# Substitutions in a minibinder against a bacterial DUF5655 protein

The target was a bacterial DUF5655 domain-containing protein.

Target sequence: MALQDQYLETMIQNMPDKTGKSLEEWFSVLAQSNLSKHGELMKILKADHGVTHGFANTIVHLFRQKSEPQEEDPISAQYGGAKAALFPIYETIISIVQKYGDDVEIAPKKAYVSLRRSKQFALVQPSTKSRVDLGISLKGQAGEGKLEAAKNPAGMVSHNIKLMSVDDIDEEVEKWLQLAYDNA

Starting binder: HHAALGGMSPEELAAYLARQFQRFYAHHIRRYRAVEDRLDRRAPGMSPEERARHERRKRKRRRHLLQSYRRYARIMLNYLEEVLREAAAQ

A model of the two together, with the target as the first chain:
């Protein structure tokens, strides 16, 4: 745990004793104001409630993070709406590849997640509302079983595996993933 | 929209989504624990350096699992809110 996190955790634990209210109680006070600007919220806590600057600054920062729309991470954005049902497929693939070695990098992009070693060996894309496409880099490998040759030979991957549920991730899929990792 | 879930009331949809979330993480957590137990059985023969690396990796995997759990919960709640909002607008 970073020192900043320990400091913050200690402040939150001491907040009722030092300020008279818990963090959640202060959030309620600030929410009732219908104000959102840092200076305005600081004035409420410091001027109206006697909260010291350090506690007030912490309360206001956390309140604004909670109250403002959070920028959605790329993975959550890819699996939003009806694509939510596909997230278990993504997470299952991630759990499999993370066991291959410490050198696996999970690199989220805008529309897909790149799985990398020294180079990209696979990618995971929620291509439709009902399908995840698992891209596999195995240049020169003949298509076989679930491993389909990519339509665009100049594209990012040489093959694709279509996954409609977690149950589609079987020993064959794991074999192709392992081979792609080994060759990267 | 998600056509496979058409015909459910908002309450039925919420219950369905909660069951799918719980079922996935019950299964996923069992898989995670089985892997951690297997790795921990090898720990008695480790050097101090190997033990430290093992414990660090164990904490990292646990953090990833918790992050994954929180991410999927938010995705599912956002979807439920969208569906409920659309139903209320009809």

All structures and binding effects were predicted by computation, and none was measured.

## Variant 1

V35->N/R71->S/N78->P/E82->K altered the starting binder, the initial baseline. Its R71 had formed a salt bridge with target D73 and packed against target I75 and F87; the other three made only glancing contacts. As a result of these substitutions, predicted affinity fell sharply.

The binder docked differently, with S71 hydrogen-bonding to target D73. The lost salt bridge or a proline disrupting helix 2 could have contributed.

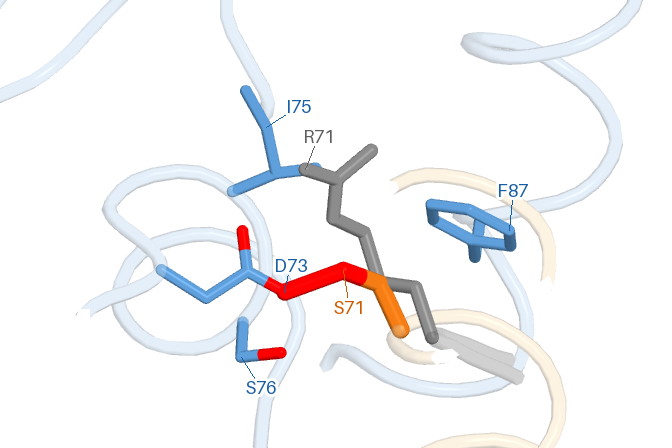
R71->S with target D73, I75, S76 and F87, showing the old side chain in gray, the new in orange and target residues in blue. In every panel, a dashed line is a polar contact in that particular model; only those that persist from model to model count as bonds in the text.

## Variant 2

H28->M/R31->L/R57->G/R71->M replaced four polar binder residues. H28 had hydrogen-bonded to target E91, R31 had grazed target T92, and R57 and R71 had paired with target D102 and D73. Following these substitutions, the target was predicted to be bound better, and this became the baseline.

M71 kept the packing against target I75 and F87, and in a shifted pose binder Y32 reached target S95. Methionine plausibly suited that hydrophobic patch, though its contribution was not isolated. Both salt bridges appeared dispensable.

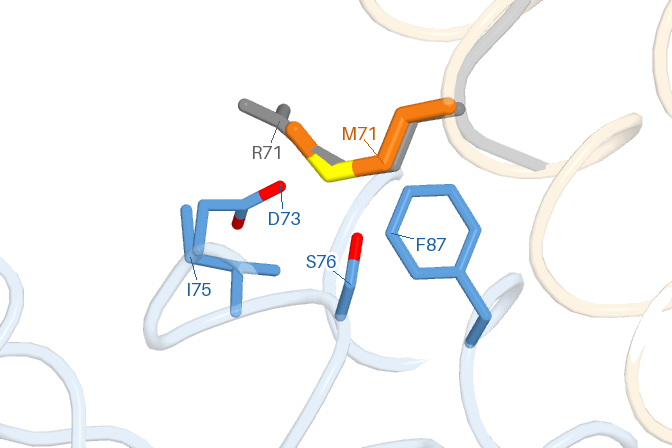
R71->M with target D73, I75, S76 and F87.

## Variant 3

H64->N changed a helix 2 histidine that hydrogen-bonded to target E91 and lay against target I94 and Q98. The mutant was expected to bind less avidly than the baseline.

N64 hydrogen-bonded to target Q98 instead, and binder S68 also lost its bond to target E91. Asparagine was probably too small to supply both the bond and the packing.

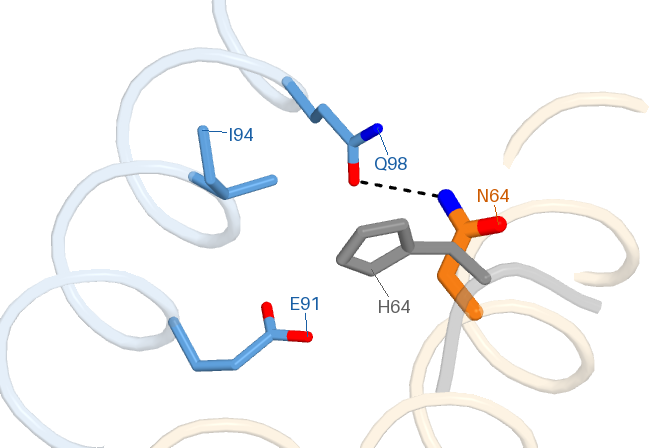
H64->N with target E91, I94 and Q98.

## Variant 4

In L5->F/F24->Y/R53->Y/R56->Q, only binder F24 had been firmly engaged, resting on target P88 and E91. According to the structural model, the combination greatly decreased binding.

No reliable docking emerged. A tyrosine hydroxyl might have crowded the interface, but there were no contacts to confirm it.

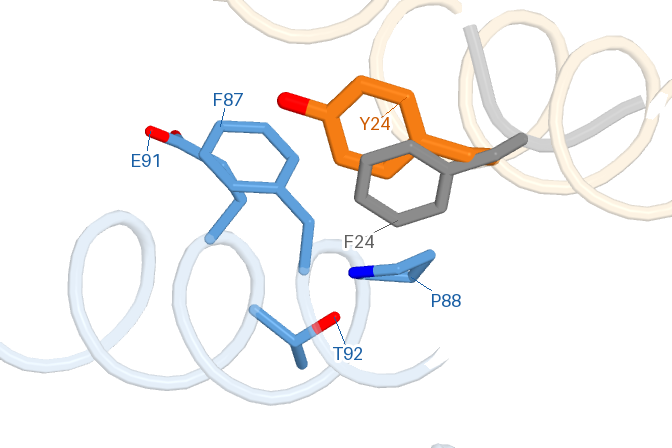
F24->Y with target F87, P88, E91 and T92.

## Variant 5

H2->W/Y25->L/H64->W/S68->F replaced both hydrogen-bond partners of target E91, binder H64 and S68, along with residues touching target A85 and F87. The prediction was a large regression from the baseline.

The binder could not be placed with confidence. Bulky aromatics may have clashed and left the glutamate without partners.

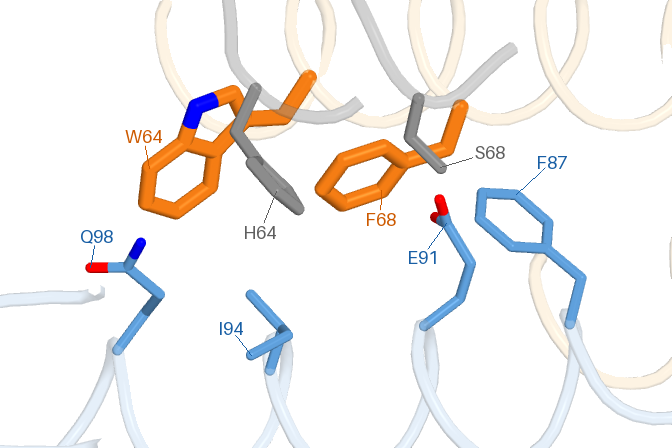
H64->W/S68->F with target F87, E91, I94 and Q98.

## Variant 6

R56->A/M71->S/I75->A/Y79->W reworked helix 2, where binder I75 had nestled among target S76, Y79, A84 and F87, and binder Y79 had covered target G81 and A82. With these substitutions, computed affinity decreased.

S71 hydrogen-bonded to target D73 and W79 reached target A84, but A75 no longer packed against target A84 or F87. An underfilled pocket was one likely cost.

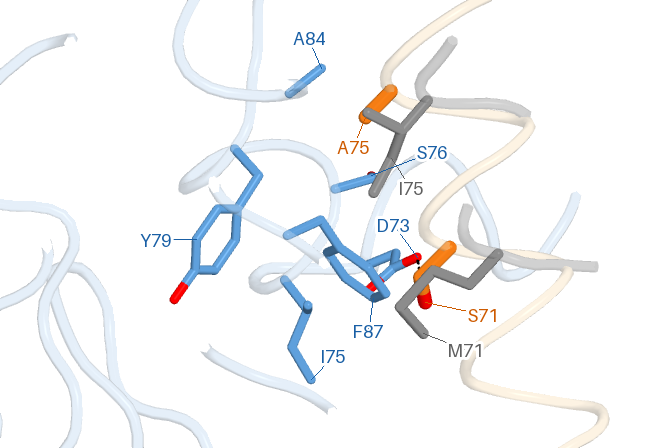
I75->A/M71->S with target D73, I75, S76, Y79, A84 and F87.

## Variant 7

L5->F enlarged a residue in the binder's N-terminal loop that had brushed target A82 and A85. Afterward, the target was predicted to be bound about as well as by the baseline, which was retained.

F5 packed more fully against both alanines, suggesting that extra contact from this loop was worth little.

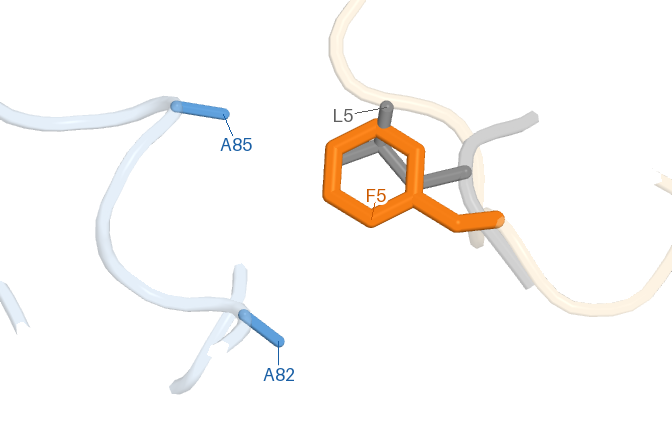
L5->F with target A82 and A85.

## Variant 8

M76->L changed a helix 2 residue with no persistent target contact. The mutant was expected to bind more avidly, and it became the baseline.

L76 only grazed target A84, while binder V35 settled against target K99. These contacts hardly explained the gain; leucine may have improved packing between the binder's helices.

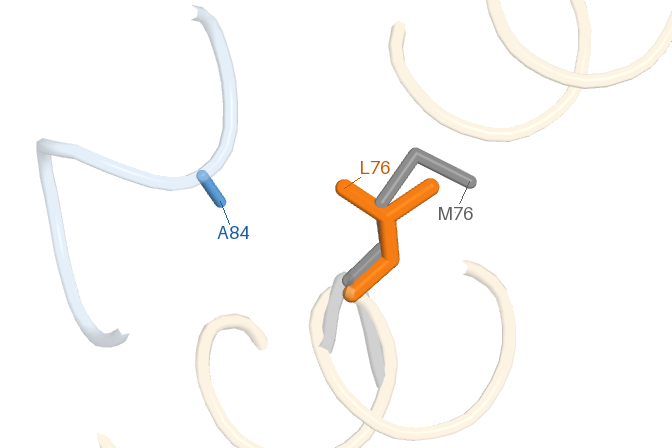
M76->L with target A84.

## Variant 9

Before Y25->F/M28->Q/Y32->V/K60->R, binder Y32 had rested on target S95, and the other three had touched the target lightly. In the model, these substitutions decreased binding severely.

Q28 hydrogen-bonded to target S95, and R60 engaged target D102 and the backbone of target Q98. However, V32 lost contact and binder V35 left target K99. The new polar bonds apparently could not offset the disturbed packing.

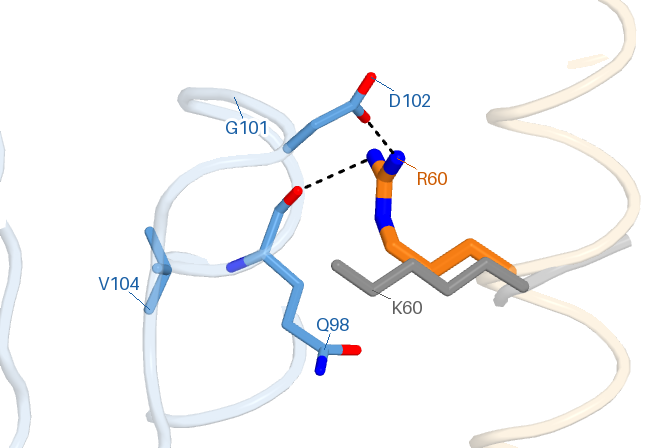
K60->R with target Q98, G101, D102 and V104.

## Variant 10

A3->L/A34->R/I75->L changed two noncontacting binder alanines and the isoleucine seated among target S76, Y79, A84 and F87. The computed result was a step back from the baseline.

R34 skimmed target E174, L75 lost target A84, and binder Y72 lost a hydrogen bond to that alanine's backbone. This pointed toward position 75 without isolating it.

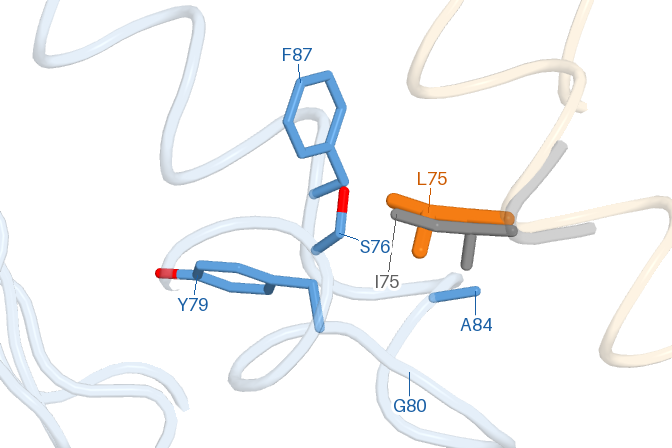
I75->L with target S76, Y79, G80, A84 and F87, the old binder laid onto the new pose.

## Variant 11

I75->L alone replaced the same pocket-filling binder isoleucine. As a result, predicted affinity decreased.

Target A84 again lost both its packing with position 75 and its bond from binder Y72. Since leucine and isoleucine are isomers, shape was the likely issue, with branching near the backbone fitting better.

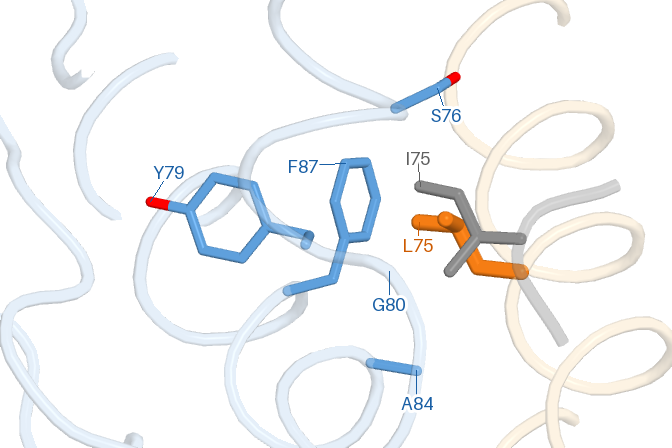
I75->L with target S76, Y79, G80, A84 and F87.

## Variant 12

K60->V removed a helix 2 lysine that only just reached target D102 and V104. Following this substitution, the target was predicted to be bound far worse than by the baseline.

V60 made no lasting contact, the pose shifted, and binder S68 and Y72 lost their hydrogen bonds to the target. Lysine's light contacts did not explain so large a drop. Lost attraction to the acidic surface, or valine's poor helix propensity, may have mattered.

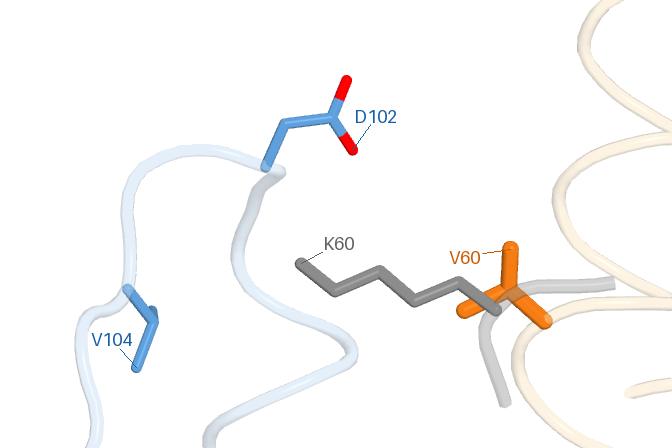
K60->V with target D102 and V104.

## Variant 13

H2->L/R51->K/I75->L changed the binder's pocket isoleucine, its noncontacting R51, and its H2, which had lain against target A85 and S130. The mutant was expected to bind less avidly than the baseline.

L2 made only faint contacts, and the losses at target A84 recurred. I75->L alone could have accounted for the decline.

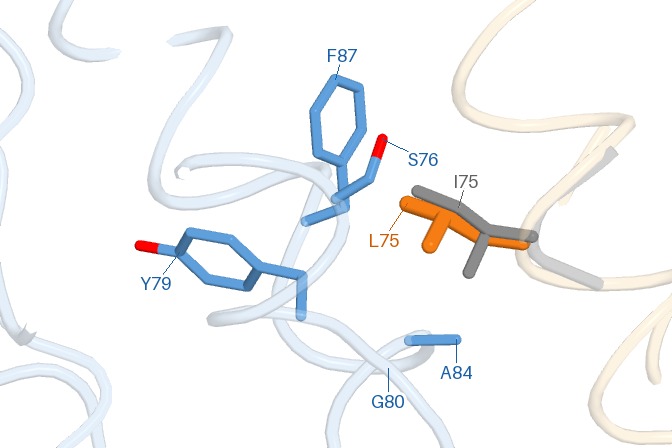
I75->L with target S76, Y79, G80, A84 and F87, the old binder superposed on the new pose.

## Variant 14

A34->R lengthened a helix 1 residue that had stood clear of the target. According to the model, binding was essentially unaffected, and the baseline stayed.

Despite a shifted pose, R34 found no stable partner, which probably explained its neutrality.

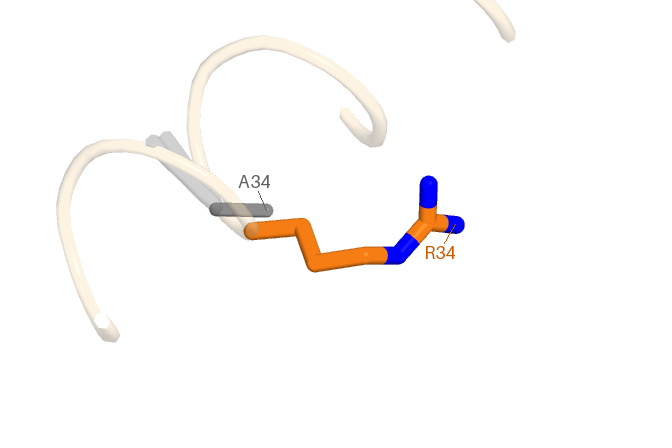
A34->R, with no target residue close enough to draw.

## Variant 15

M28->W/K60->Q/Y72->F changed two lightly contacting binder residues and Y72, which had packed against target F87 and P88 and bonded to the backbone of target A84. The prediction was a major regression from the baseline.

No dependable pose was found. The missing hydroxyl, the lost charge and tryptophan's bulk were all possible causes.

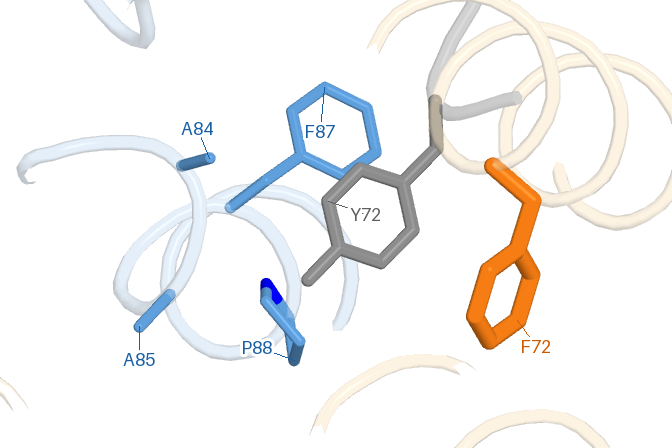
Y72->F with target A84, A85, F87 and P88, the variant laid onto the earlier design's pose.

## Variant 16

H64->V/I75->L/Y79->W/E82->H altered the binder's histidine at target E91, its pocket isoleucine, and two residues beside target G81. As a result, computed affinity dropped steeply.

V64 merely brushed target Q98 and L75 lost target A84, although W79 added target A82. Weakening positions 64 and 75 together probably compounded the damage.

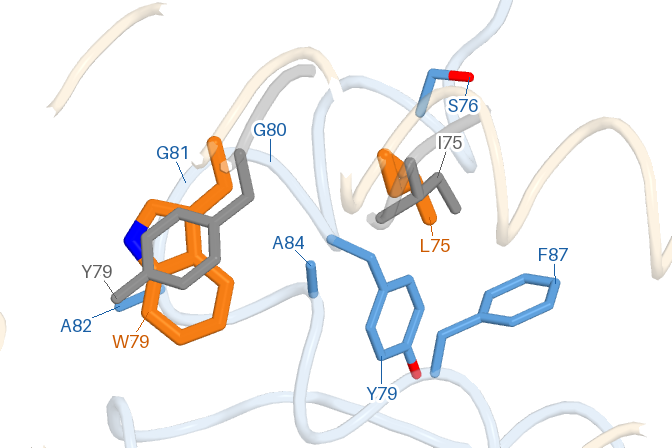
I75->L/Y79->W with target S76, Y79, G80, G81, A82, A84 and F87.

## Variant 17

A34->R/R38->E/Y69->I changed three binder residues without sustained target contacts. Following these substitutions, the target was predicted to be bound better, and this became the baseline.

E38 formed a salt bridge with target K99, and R34 formed one with target E174 despite lying near that lysine's like charge. I69 stayed off the target. Since A34->R alone had been neutral, E38 may have helped position the arginine, though Y69->I could also have contributed. Binder H27 engaged target T92 and V166, but it had done so in poorer variants too.

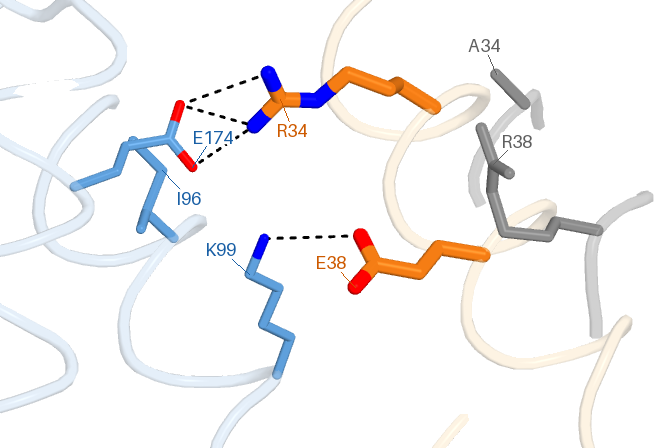
A34->R/R38->E with target I96, K99 and E174.

## Variant 18

V35->I enlarged a helix 1 residue lying against target K99. The mutant was expected to bind much as the baseline did, and it was not carried forward.

I35 added packing with target S95 while binder L31 lost it, apparently an even trade.

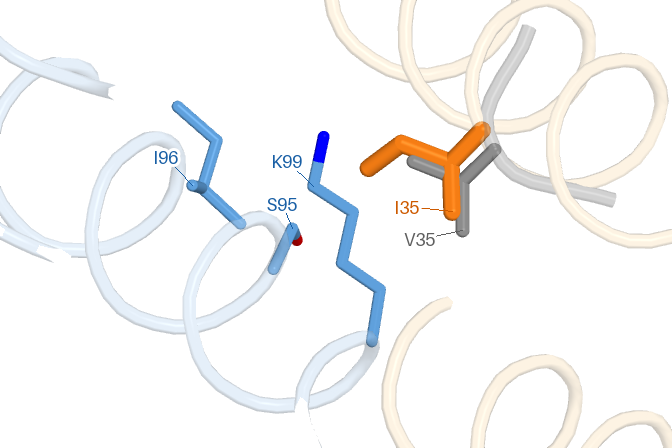
V35->I with target S95, I96 and K99.

## The final design

Variant 17 was the best overall, with a confidently modelled interface and far better predicted binding than the start. It carried H28->M/R31->L/A34->R/R38->E/R57->G/Y69->I/R71->M/M76->L.

Final binder: HHAALGGMSPEELAAYLARQFQRFYAHMIRLYRRVEDELDRRAPGMSPEERARHERGKRKRRRHLLQSIRMYARILLNYLEEVLREAAAQ

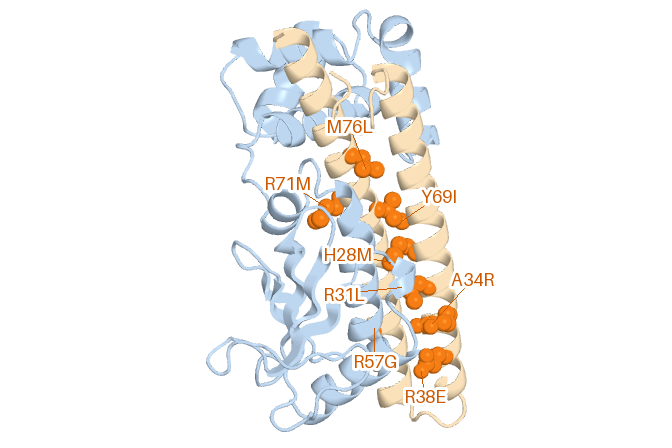
The final complex, with the target pale blue, the binder pale orange and side chains that differ from the start as orange spheres.

## What the predictions favored

The predictions favored a hydrophobic cluster around target F87 and P88, built from binder F24, M71, Y72 and I75. Position 75 preferred isoleucine, with even leucine falling short. The case for aromatics at 24 and 72 and methionine at 71 rested on contacts and combined substitutions.

Target E91 was best served by hydrogen bonds from binder H64 and S68. Along helix 1, the preferred design placed nonpolar M28, L31 and V35 against the target helix, with E38 and R34 complementing target K99 and E174. Lysine at binder position 60 and leucine at 76 were favored despite scant contact.

The models argued against shrinking binder H64 or putting valine at 60 and, less directly, against bulky aromatics at 64 and 68 or proline in helix 2. Extra contacts alone did not ensure better predicted binding, and every gain preserved binder I75 and the H64 and S68 pair.